Fitting a nanobody to the helices of a Marinomonas Hpt domain

A helical surface that mixes greasy and polar side chains asks a binder to cover the first kind without stranding the second away from water or a hydrogen-bond partner. The site on this Hpt domain protein from Marinomonas is such a surface, with leucines, isoleucine and methionine lying among serines, asparagine and charged residues.

Target sequence: MIDHAHLDSLIQLLGKDTINTIRLEFVDDSNEKMAQLMQAWEKRDHQELRQVSHSLKSASLNMAMQVFAKQCQLIETAATQHSEQGMQAIIDGLPAIHQASLDELEAYFL

Starting nanobody: EVQLVESGGGLVQPGGSLRLSCAASGFELVSHWMSWVRQAPGKGLEWIGRIELLDNKDYNPSLQSLVTISRDNSKNTLYLQMNSLRAEDTATYYCARNRHFSDDFDYWGQGTTVTVSS

Predicted structure:
Amino acid sequence: MIDHAHLDSLIQLLGKDTINTIRLEFVDDSNEKMAQLMQAWEKRDHQELRQVSHSLKSASLNMAMQVFAKQCQLIETAATQHSEQGMQAIIDGLPAIHQASLDELEAYFL
Amino acid sequence: EVQLVESGGGLVQPGGSLRLSCAASGFELVSHWMSWVRQAPGKGLEWIGRIELLDNKDYNPSLQSLVTISRDNSKNTLYLQMNSLRAEDTATYYCARNRHFSDDFDYWGQGTTVTVSS
């Protein structure tokens, strides 16, 4: 779930305690964005879906959550094209990938 | 106290280039996402782009070919390089600090004005 080389680079740059503090802020922000993403999909608001999935992808890549960020990228691409093909399946699986990624990330700082 | 101070604005001819600076104090630029935003006279705010942790960049697609964001961590200074300037690039340019992993900003500079005129 996690790009360890990227996470090691962040820790080398800023220190483990600093990155853990940023991680905790990211957890809160990513939960908010997950809710916004689900609401945008419920409304079929493709513009909002594209914007929030792009934001969530960017934040997740910065926290080394490469698997989750890939799912966000798939949603962003589909929303940009106004395509709903296969989108429900991606969105249905997204909460589990998100939580598993957060759990793996947390374990790295234990 | 966090402060952001933009500089380098002025009058430039169409087709010209300009580099804006944003001097930061009260925090380390390396630890934050930083954005450039502009506002043309009588218009709303337009996000230009940002520099992220480990120097990844995210740009407004409509401006991506015209702008480059960089920073010098030893000077705690953010830069915006603009090329091939047009009259529609006339605006006040702001640097802003993002809230961590968010499109929201917690601090803004006062802005520096760029006028592109023949």

Numbering runs sequentially along each chain and follows no antibody scheme. All structures and binding changes here are computed predictions, not laboratory observations.

All three binding loops start in contact. In CDR1, Trp33 hydrogen-bonds to target Asn62. In CDR2, Leu53 and Leu54 meet target Leu10. In CDR3, Arg99 pairs with target Asp29, and Phe101 lies against target Ile22, Ala59, Asn62 and Met63.

1. The L54W variant is a keeper, predicted to bind the target better. In CDR2, Leu54 touches target Ser9 and Leu10, and the broader tryptophan also reaches His6 and Leu13. Binder Phe101 picks up target Leu10, although CDR1 gives up some contacts. Wider coverage of this helix plausibly explains the gain in this setting, and Trp54 is carried forward.

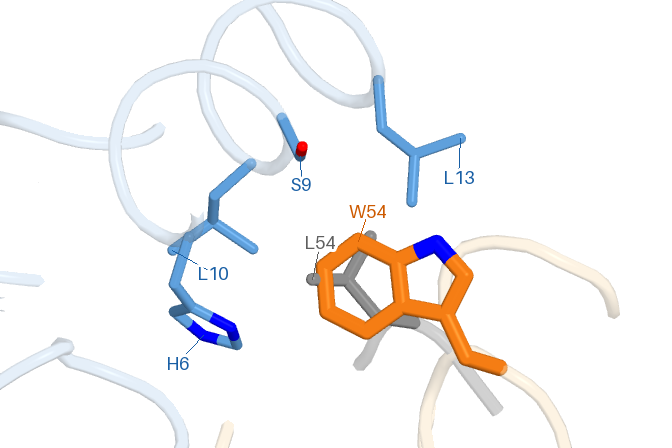
L54W, with the old side chain in gray, the new one in orange, and target His6, Ser9, Leu10 and Leu13 in blue. Throughout, dashed lines are the polar contacts of just the one model drawn; some don't hold up in repeat predictions, and the text doesn't count them.

2. Given F101Y, the variant is expected to fall far short of the best design so far. Phe101 sits in a largely nonpolar patch formed by target Leu10, Ile22, Ala59, Asn62 and Met63. Tyrosine adds only a hydroxyl, but burying one without a partner is costly. That explanation is an inference, since the variant cannot be placed reliably on the target.

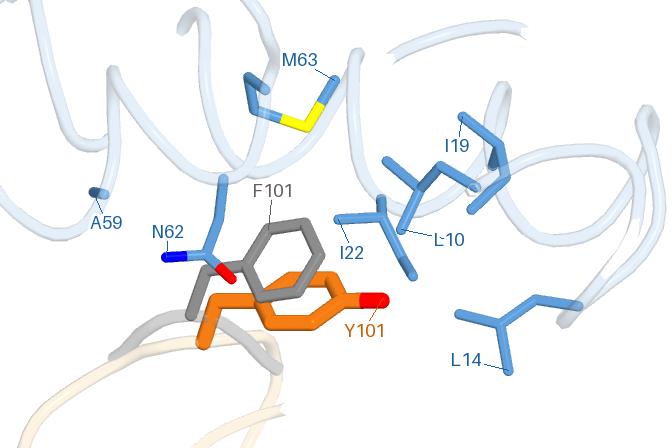
F101Y laid onto the earlier design's pose, among target residues including Leu10, Ile22, Ala59 and Met63.

3. Binding-wise, the S31P/W33F/W54L/D104E variant is predicted to be impaired. Phe33 loses tryptophan's hydrogen bond to target Asn62 and its contact with Ser58, while Leu54 no longer reaches target Leu13. Pro31 only grazes the target, and position 104 in CDR3 has no lasting contact either way. The losses at 33 and 54 are the natural suspects, but their effects cannot be separated here.

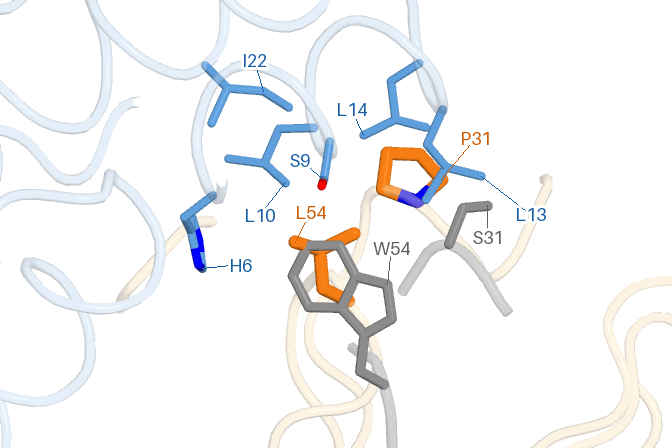
W54L and S31P beside target His6, Ser9, Leu10, Leu13, Leu14 and Ile22.

4. Introducing W33S is predicted to lower binding sharply. Trp33 lays its ring against target Ser58 and Asn62 and hydrogen-bonds to the latter, whereas the short serine scarcely reaches Asn62. The binder shifts, bringing its Glu28, Val30 and Ser31 onto target Leu14, which apparently does not make up for the missing ring.

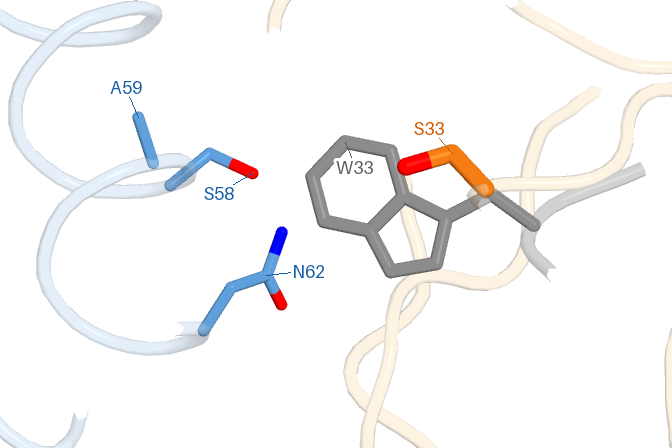
W33S beside target Ser58, Ala59 and Asn62.

5. The W33F/W54L/K57T/H100Y variant brings no clear gain or loss in predicted binding and is not kept. Phe33 lacks the hydrogen bond to target Asn62, and Leu54 lets go of target Ser9 and Leu13. In CDR3, Tyr100 meets target Glu25 instead of Ile22, while position 57 stays out of contact. New contacts from binder Val30 to target Leu13 and Leu14, and from binder Glu52 to target Ser58, may offset the losses.

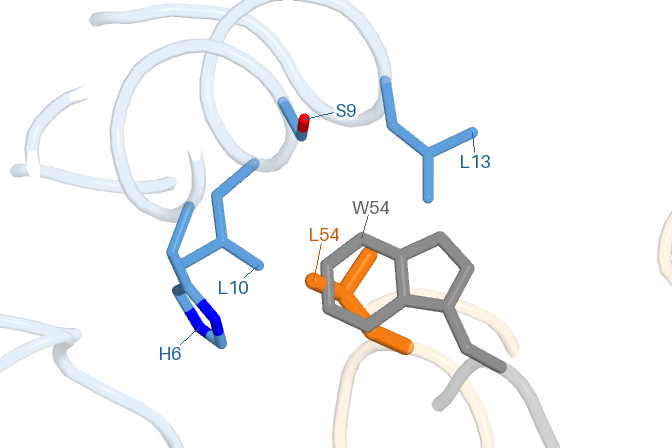
W54L beside target His6, Ser9, Leu10 and Leu13.

6. Given H100Q, the variant is expected to bind less well than the best design so far. His100 rests on target Ile22, whereas glutamine lies against Glu25, whose charge it cannot balance. The binder moves, and its Phe101 loses target Leu10 and Asn62. New hydrogen bonds from CDR2 to target Asn62 seem insufficient compensation.

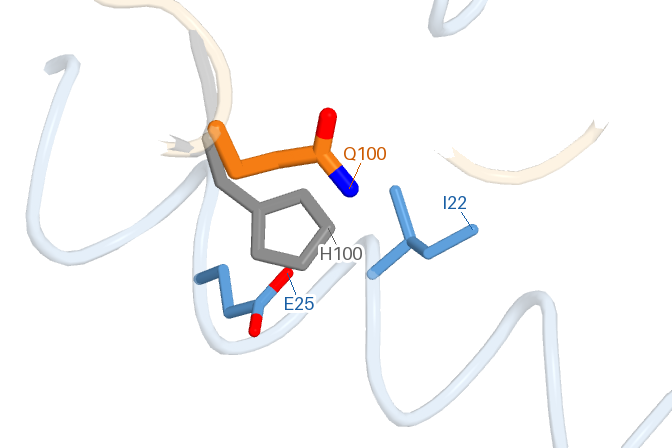
H100Q near target Ile22 and Glu25, with the old binder laid onto the new pose.

7. In modelled binding, the W33F variant is severely impaired. Phenylalanine still touches target Asn62, but it has no ring NH to donate a hydrogen bond, and it loses target Ser58. This isolated edit suggests that an aromatic ring alone is not enough. The same edit is present in the roughly neutral variant 5, so its cost appears to depend on the accompanying residues.

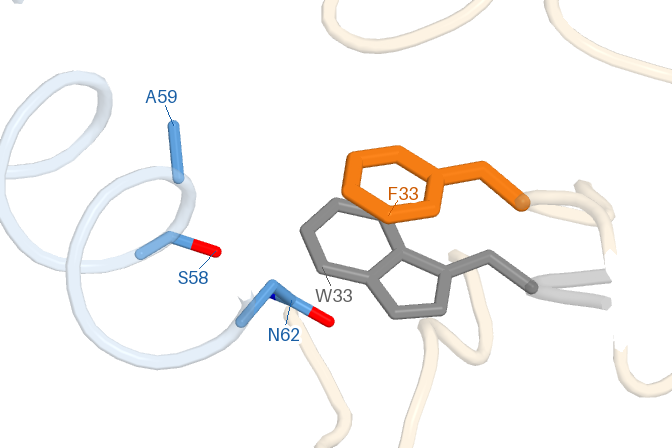
W33F beside target Ser58, Ala59 and Asn62.

8. Introducing S31R/W33D/R50K/F101Y is expected to lower binding greatly. Beforehand, binder Ser31 only brushes target Leu14, as binder Arg50 does target Ser58. Afterwards there is no trustworthy placement from which to read contacts. Removing Trp33 and introducing Tyr101 are each damaging alone, so both probably contribute, and the other edits cannot be judged.

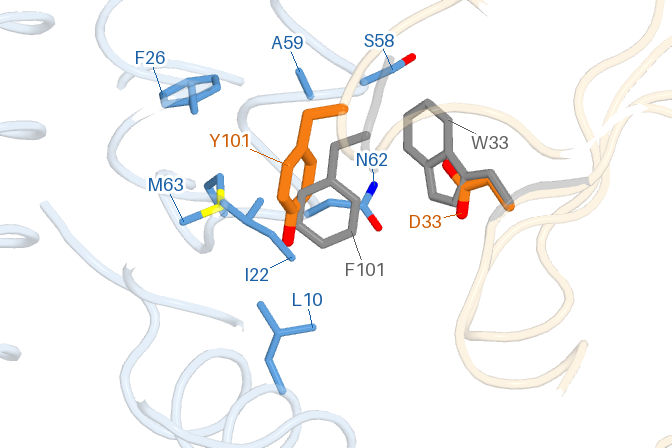
F101Y and W33D laid onto the earlier design's pose, near target Ile22, Phe26, Ser58, Asn62 and Met63.

9. The S102R variant earns its place, with better predicted binding. Ser102 in CDR3 makes no sustained contact, but the long, positive arginine reaches target Asp29 and forms a salt bridge. No other contact changes, which makes this charge pair the likely source of the gain. The best design so far now carries L54W/S102R.

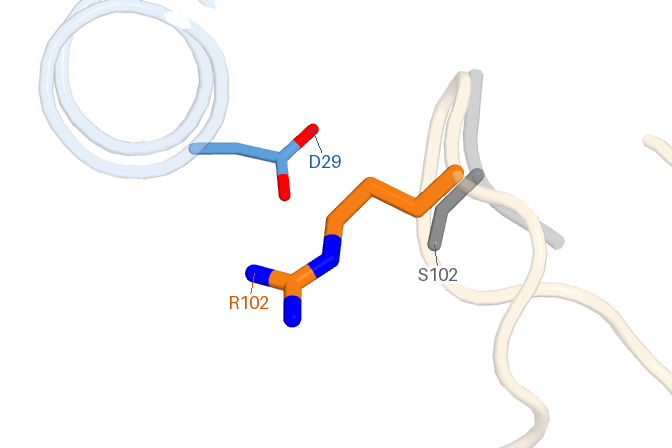
S102R beside target Asp29.

10. Given H100R, the variant is expected to fall short of the best design so far. Arg100 keeps the contact with target Ile22 and adds a salt bridge to Glu25. Elsewhere, however, binder Arg50 loses its hydrogen bond to target Ser58, and binder Trp54 and Phe101 lose target Leu13 and Leu10, respectively. In this setting, the attractive local pair seems to cost more than it returns.

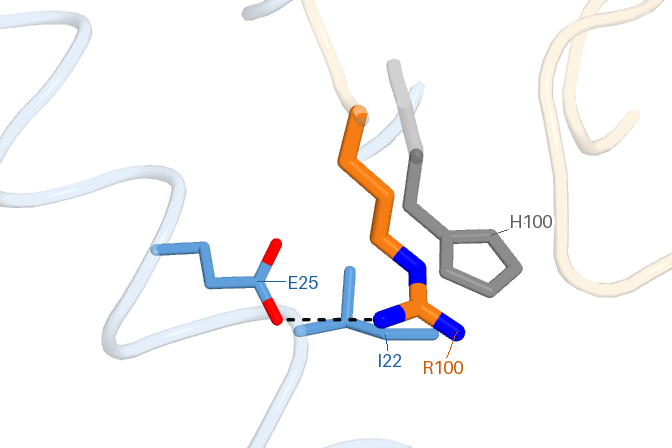
H100R beside target Ile22 and Glu25.

11. Binding-wise, the S31P/W33F/W54L/H100Y variant is computed to be impaired. In a shifted pose, Pro31 settles against target Leu14, Thr18 and Ile22, and Tyr100 spans target Ile22 and Glu25. Yet Phe33 hardly meets target Asn62, Leu54 retains only target Leu10, and binder Arg102 lies less closely against target Asp29. The losses appear to dominate, though no single edit can be blamed.

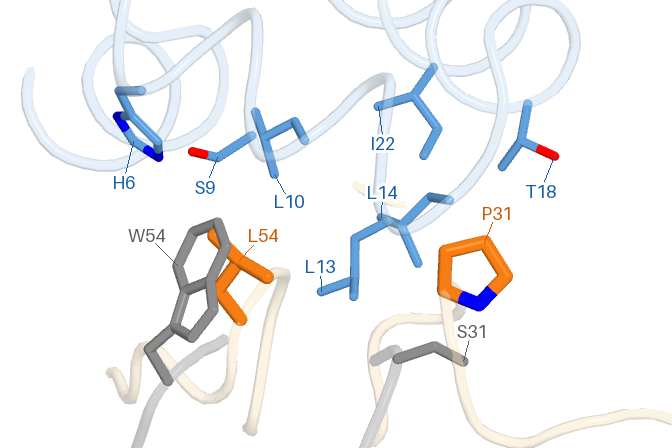
W54L and S31P near target residues including Leu10, Leu14, Thr18 and Ile22.

12. Introducing D58L is predicted to lower binding steeply. Binder Asp58 in CDR2 hydrogen-bonds to target His54. Leucine is similar in shape but cannot make that bond, and it finds no steady contact in exchange. With the other contacts unchanged, this small polar interaction appears to matter a great deal.

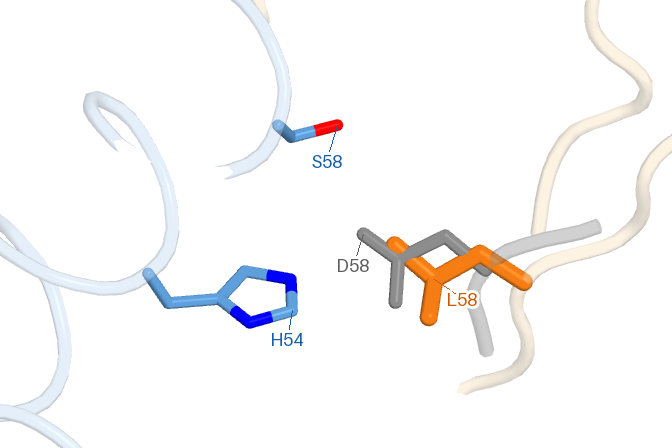
D58L beside target His54 and Ser58.

13. The W33Y/L53I/W54G/F101I variant is one to drop, predicted to bind far worse. Tyr33 preserves a hydrogen bond to target Asn62 but loses Ser58, and residue 53 moves from target Leu13 to Asn62. Gly54 leaves the surface that tryptophan covers almost bare. Ile101 keeps target Ile22 and Met63 and trades Leu10 and Asn62 for Phe26. Shrinking several large side chains together probably sacrifices too much buried surface.

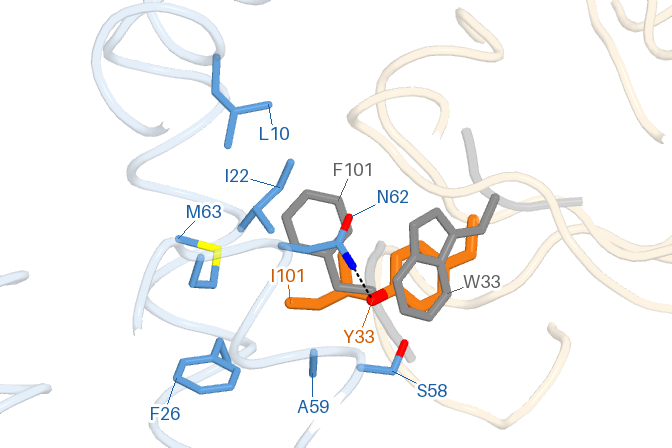
F101I and W33Y near target Leu10, Ile22, Phe26, Ser58, Asn62 and Met63.

14. Given R99I, the variant is expected to trail the best design so far in binding. Arg99 has no stable target contact in that design, and isoleucine makes none either, so direct contacts do not explain the result. The pose shifts, with binder Arg50, Trp54 and Phe101 each losing a partner, which suggests an indirect effect through the shape of CDR3.

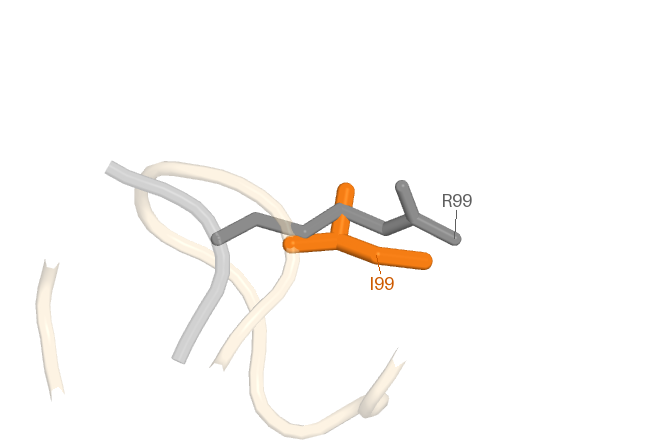
R99I, with no target residue close enough to be drawn.

15. In predicted binding, the N56L variant is impaired. Asn56 in CDR2 has no persistent contact, while leucine lies against target Leu61 and Asn62. Against that gain, binder Trp33 and Arg50 lose their hold on target Ser58, and binder Trp54 loses target Leu13. The new nonpolar contact may be hard to accommodate alongside the existing ones.

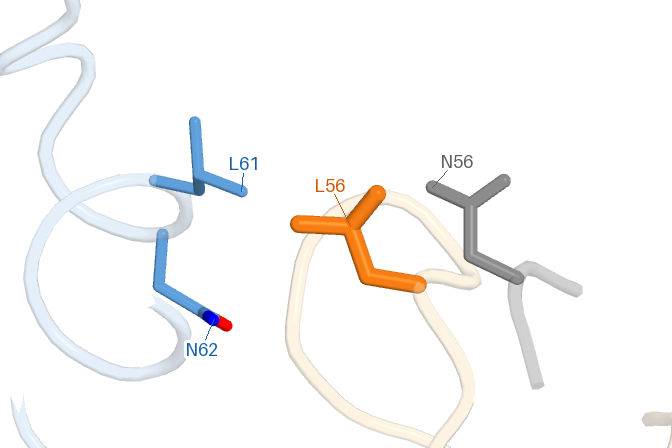
N56L beside target Leu61 and Asn62.

16. Introducing S31R/E52L/W54R/R102Y is expected to weaken binding drastically. No dependable pose emerges, so only the old contacts offer clues. Binder Ser31 and Glu52 touch the target only lightly, but R102Y removes the charge that pairs with target Asp29, and W54R puts a charge where a ring covers target Leu10 and Leu13. Either change could hurt.

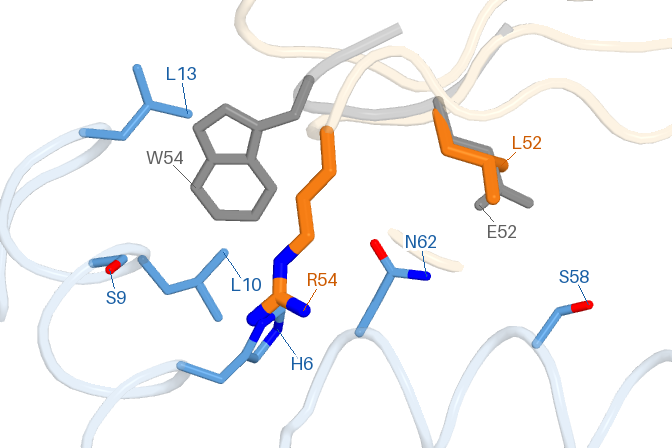
W54R and E52L laid onto the earlier design's pose, near target His6, Leu10, Leu13, Ser58 and Asn62.

17. The W54L/N56L/R99I/H100R variant is a keeper, predicted to bind far better. Leu54 holds target His6, Ser9 and Leu10, while binder Val30 takes over target Leu13 and joins binder Ser31 on target Leu14. Leu56 adds target Leu61 and Asn62, Arg100 forms a salt bridge with target Glu25, and Ile99 remains out of contact. N56L, R99I and H100R each fare worse alone, and each pulls Trp54 off target Leu13. Perhaps they favor a fit that suits the smaller leucine, although no variant isolates that effect. All four edits are carried forward.

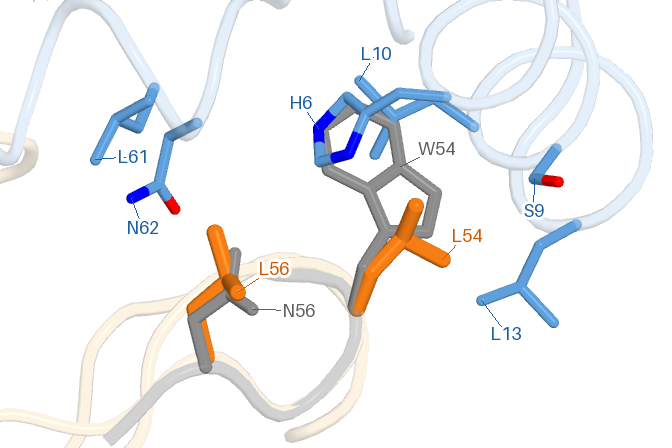
W54L and N56L near target His6, Ser9, Leu10, Leu13, Leu61 and Asn62, with the old binder laid onto the new pose.

18. Given L53I, the variant is expected to fall short of the best design so far. Isoleucine keeps the contact with target Leu10 and the backbone hydrogen bond to Asn62, but no longer nestles against that asparagine. Binder Glu52 also loses its hydrogen bond there. Branching closer to the backbone probably disturbs this snug part of CDR2.

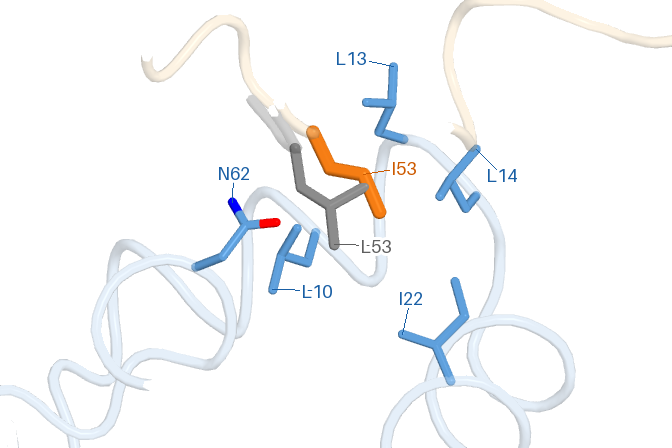
L53I beside target Leu10, Leu13, Leu14, Ile22 and Asn62.

The best design overall is variant 17, which has a confidently modelled interface and is predicted to bind far better than the start. With position 54 back to leucine, its net edits are N56L/R99I/H100R/S102R.

Final sequence: EVQLVESGGGLVQPGGSLRLSCAASGFELVSHWMSWVRQAPGKGLEWIGRIELLDLKDYNPSLQSLVTISRDNSKNTLYLQMNSLRAEDTATYYCARNIRFRDDFDYWGQGTTVTVSS

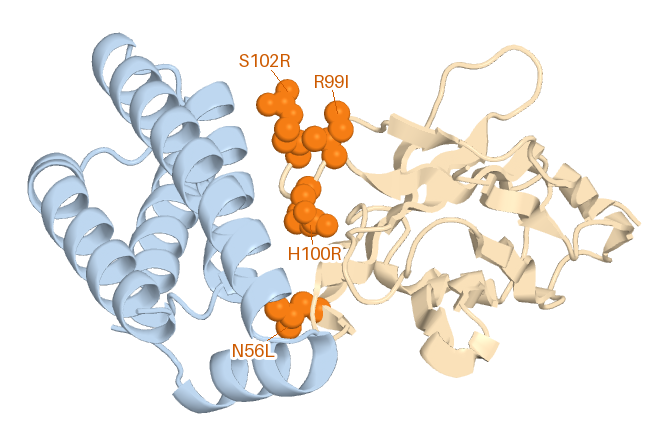
The final complex, with the target in pale blue, the binder in pale orange and the side chains that differ from the start as orange spheres.

The predictions favor a binder built around two aromatic residues: Trp33, which covers target Ser58 and Ala59 and hydrogen-bonds to Asn62, and Phe101, which sits among target Ile22, Phe26, Ala59 and Met63. In CDR2, they favor leucines at 53, 54 and 56 to cover the surface around target Leu10, Leu61 and Asn62, with binder Asp58 hydrogen-bonded to target His54. Tryptophan at 54 helps in the starting context, but the best combination uses leucine.

Positive side chains in CDR3 suit the acidic part of the site. Arg102 helps when it pairs with target Asp29, although that pair is not among the final model's main contacts. Arg100 pairs with target Glu25, but is favored only together with Leu54, Leu56 and Ile99, so these positions are best judged as a set. The predictions argue against a hydroxyl on the ring at 101, a smaller residue at 33, a nonpolar replacement for Asp58 and isoleucine at 53.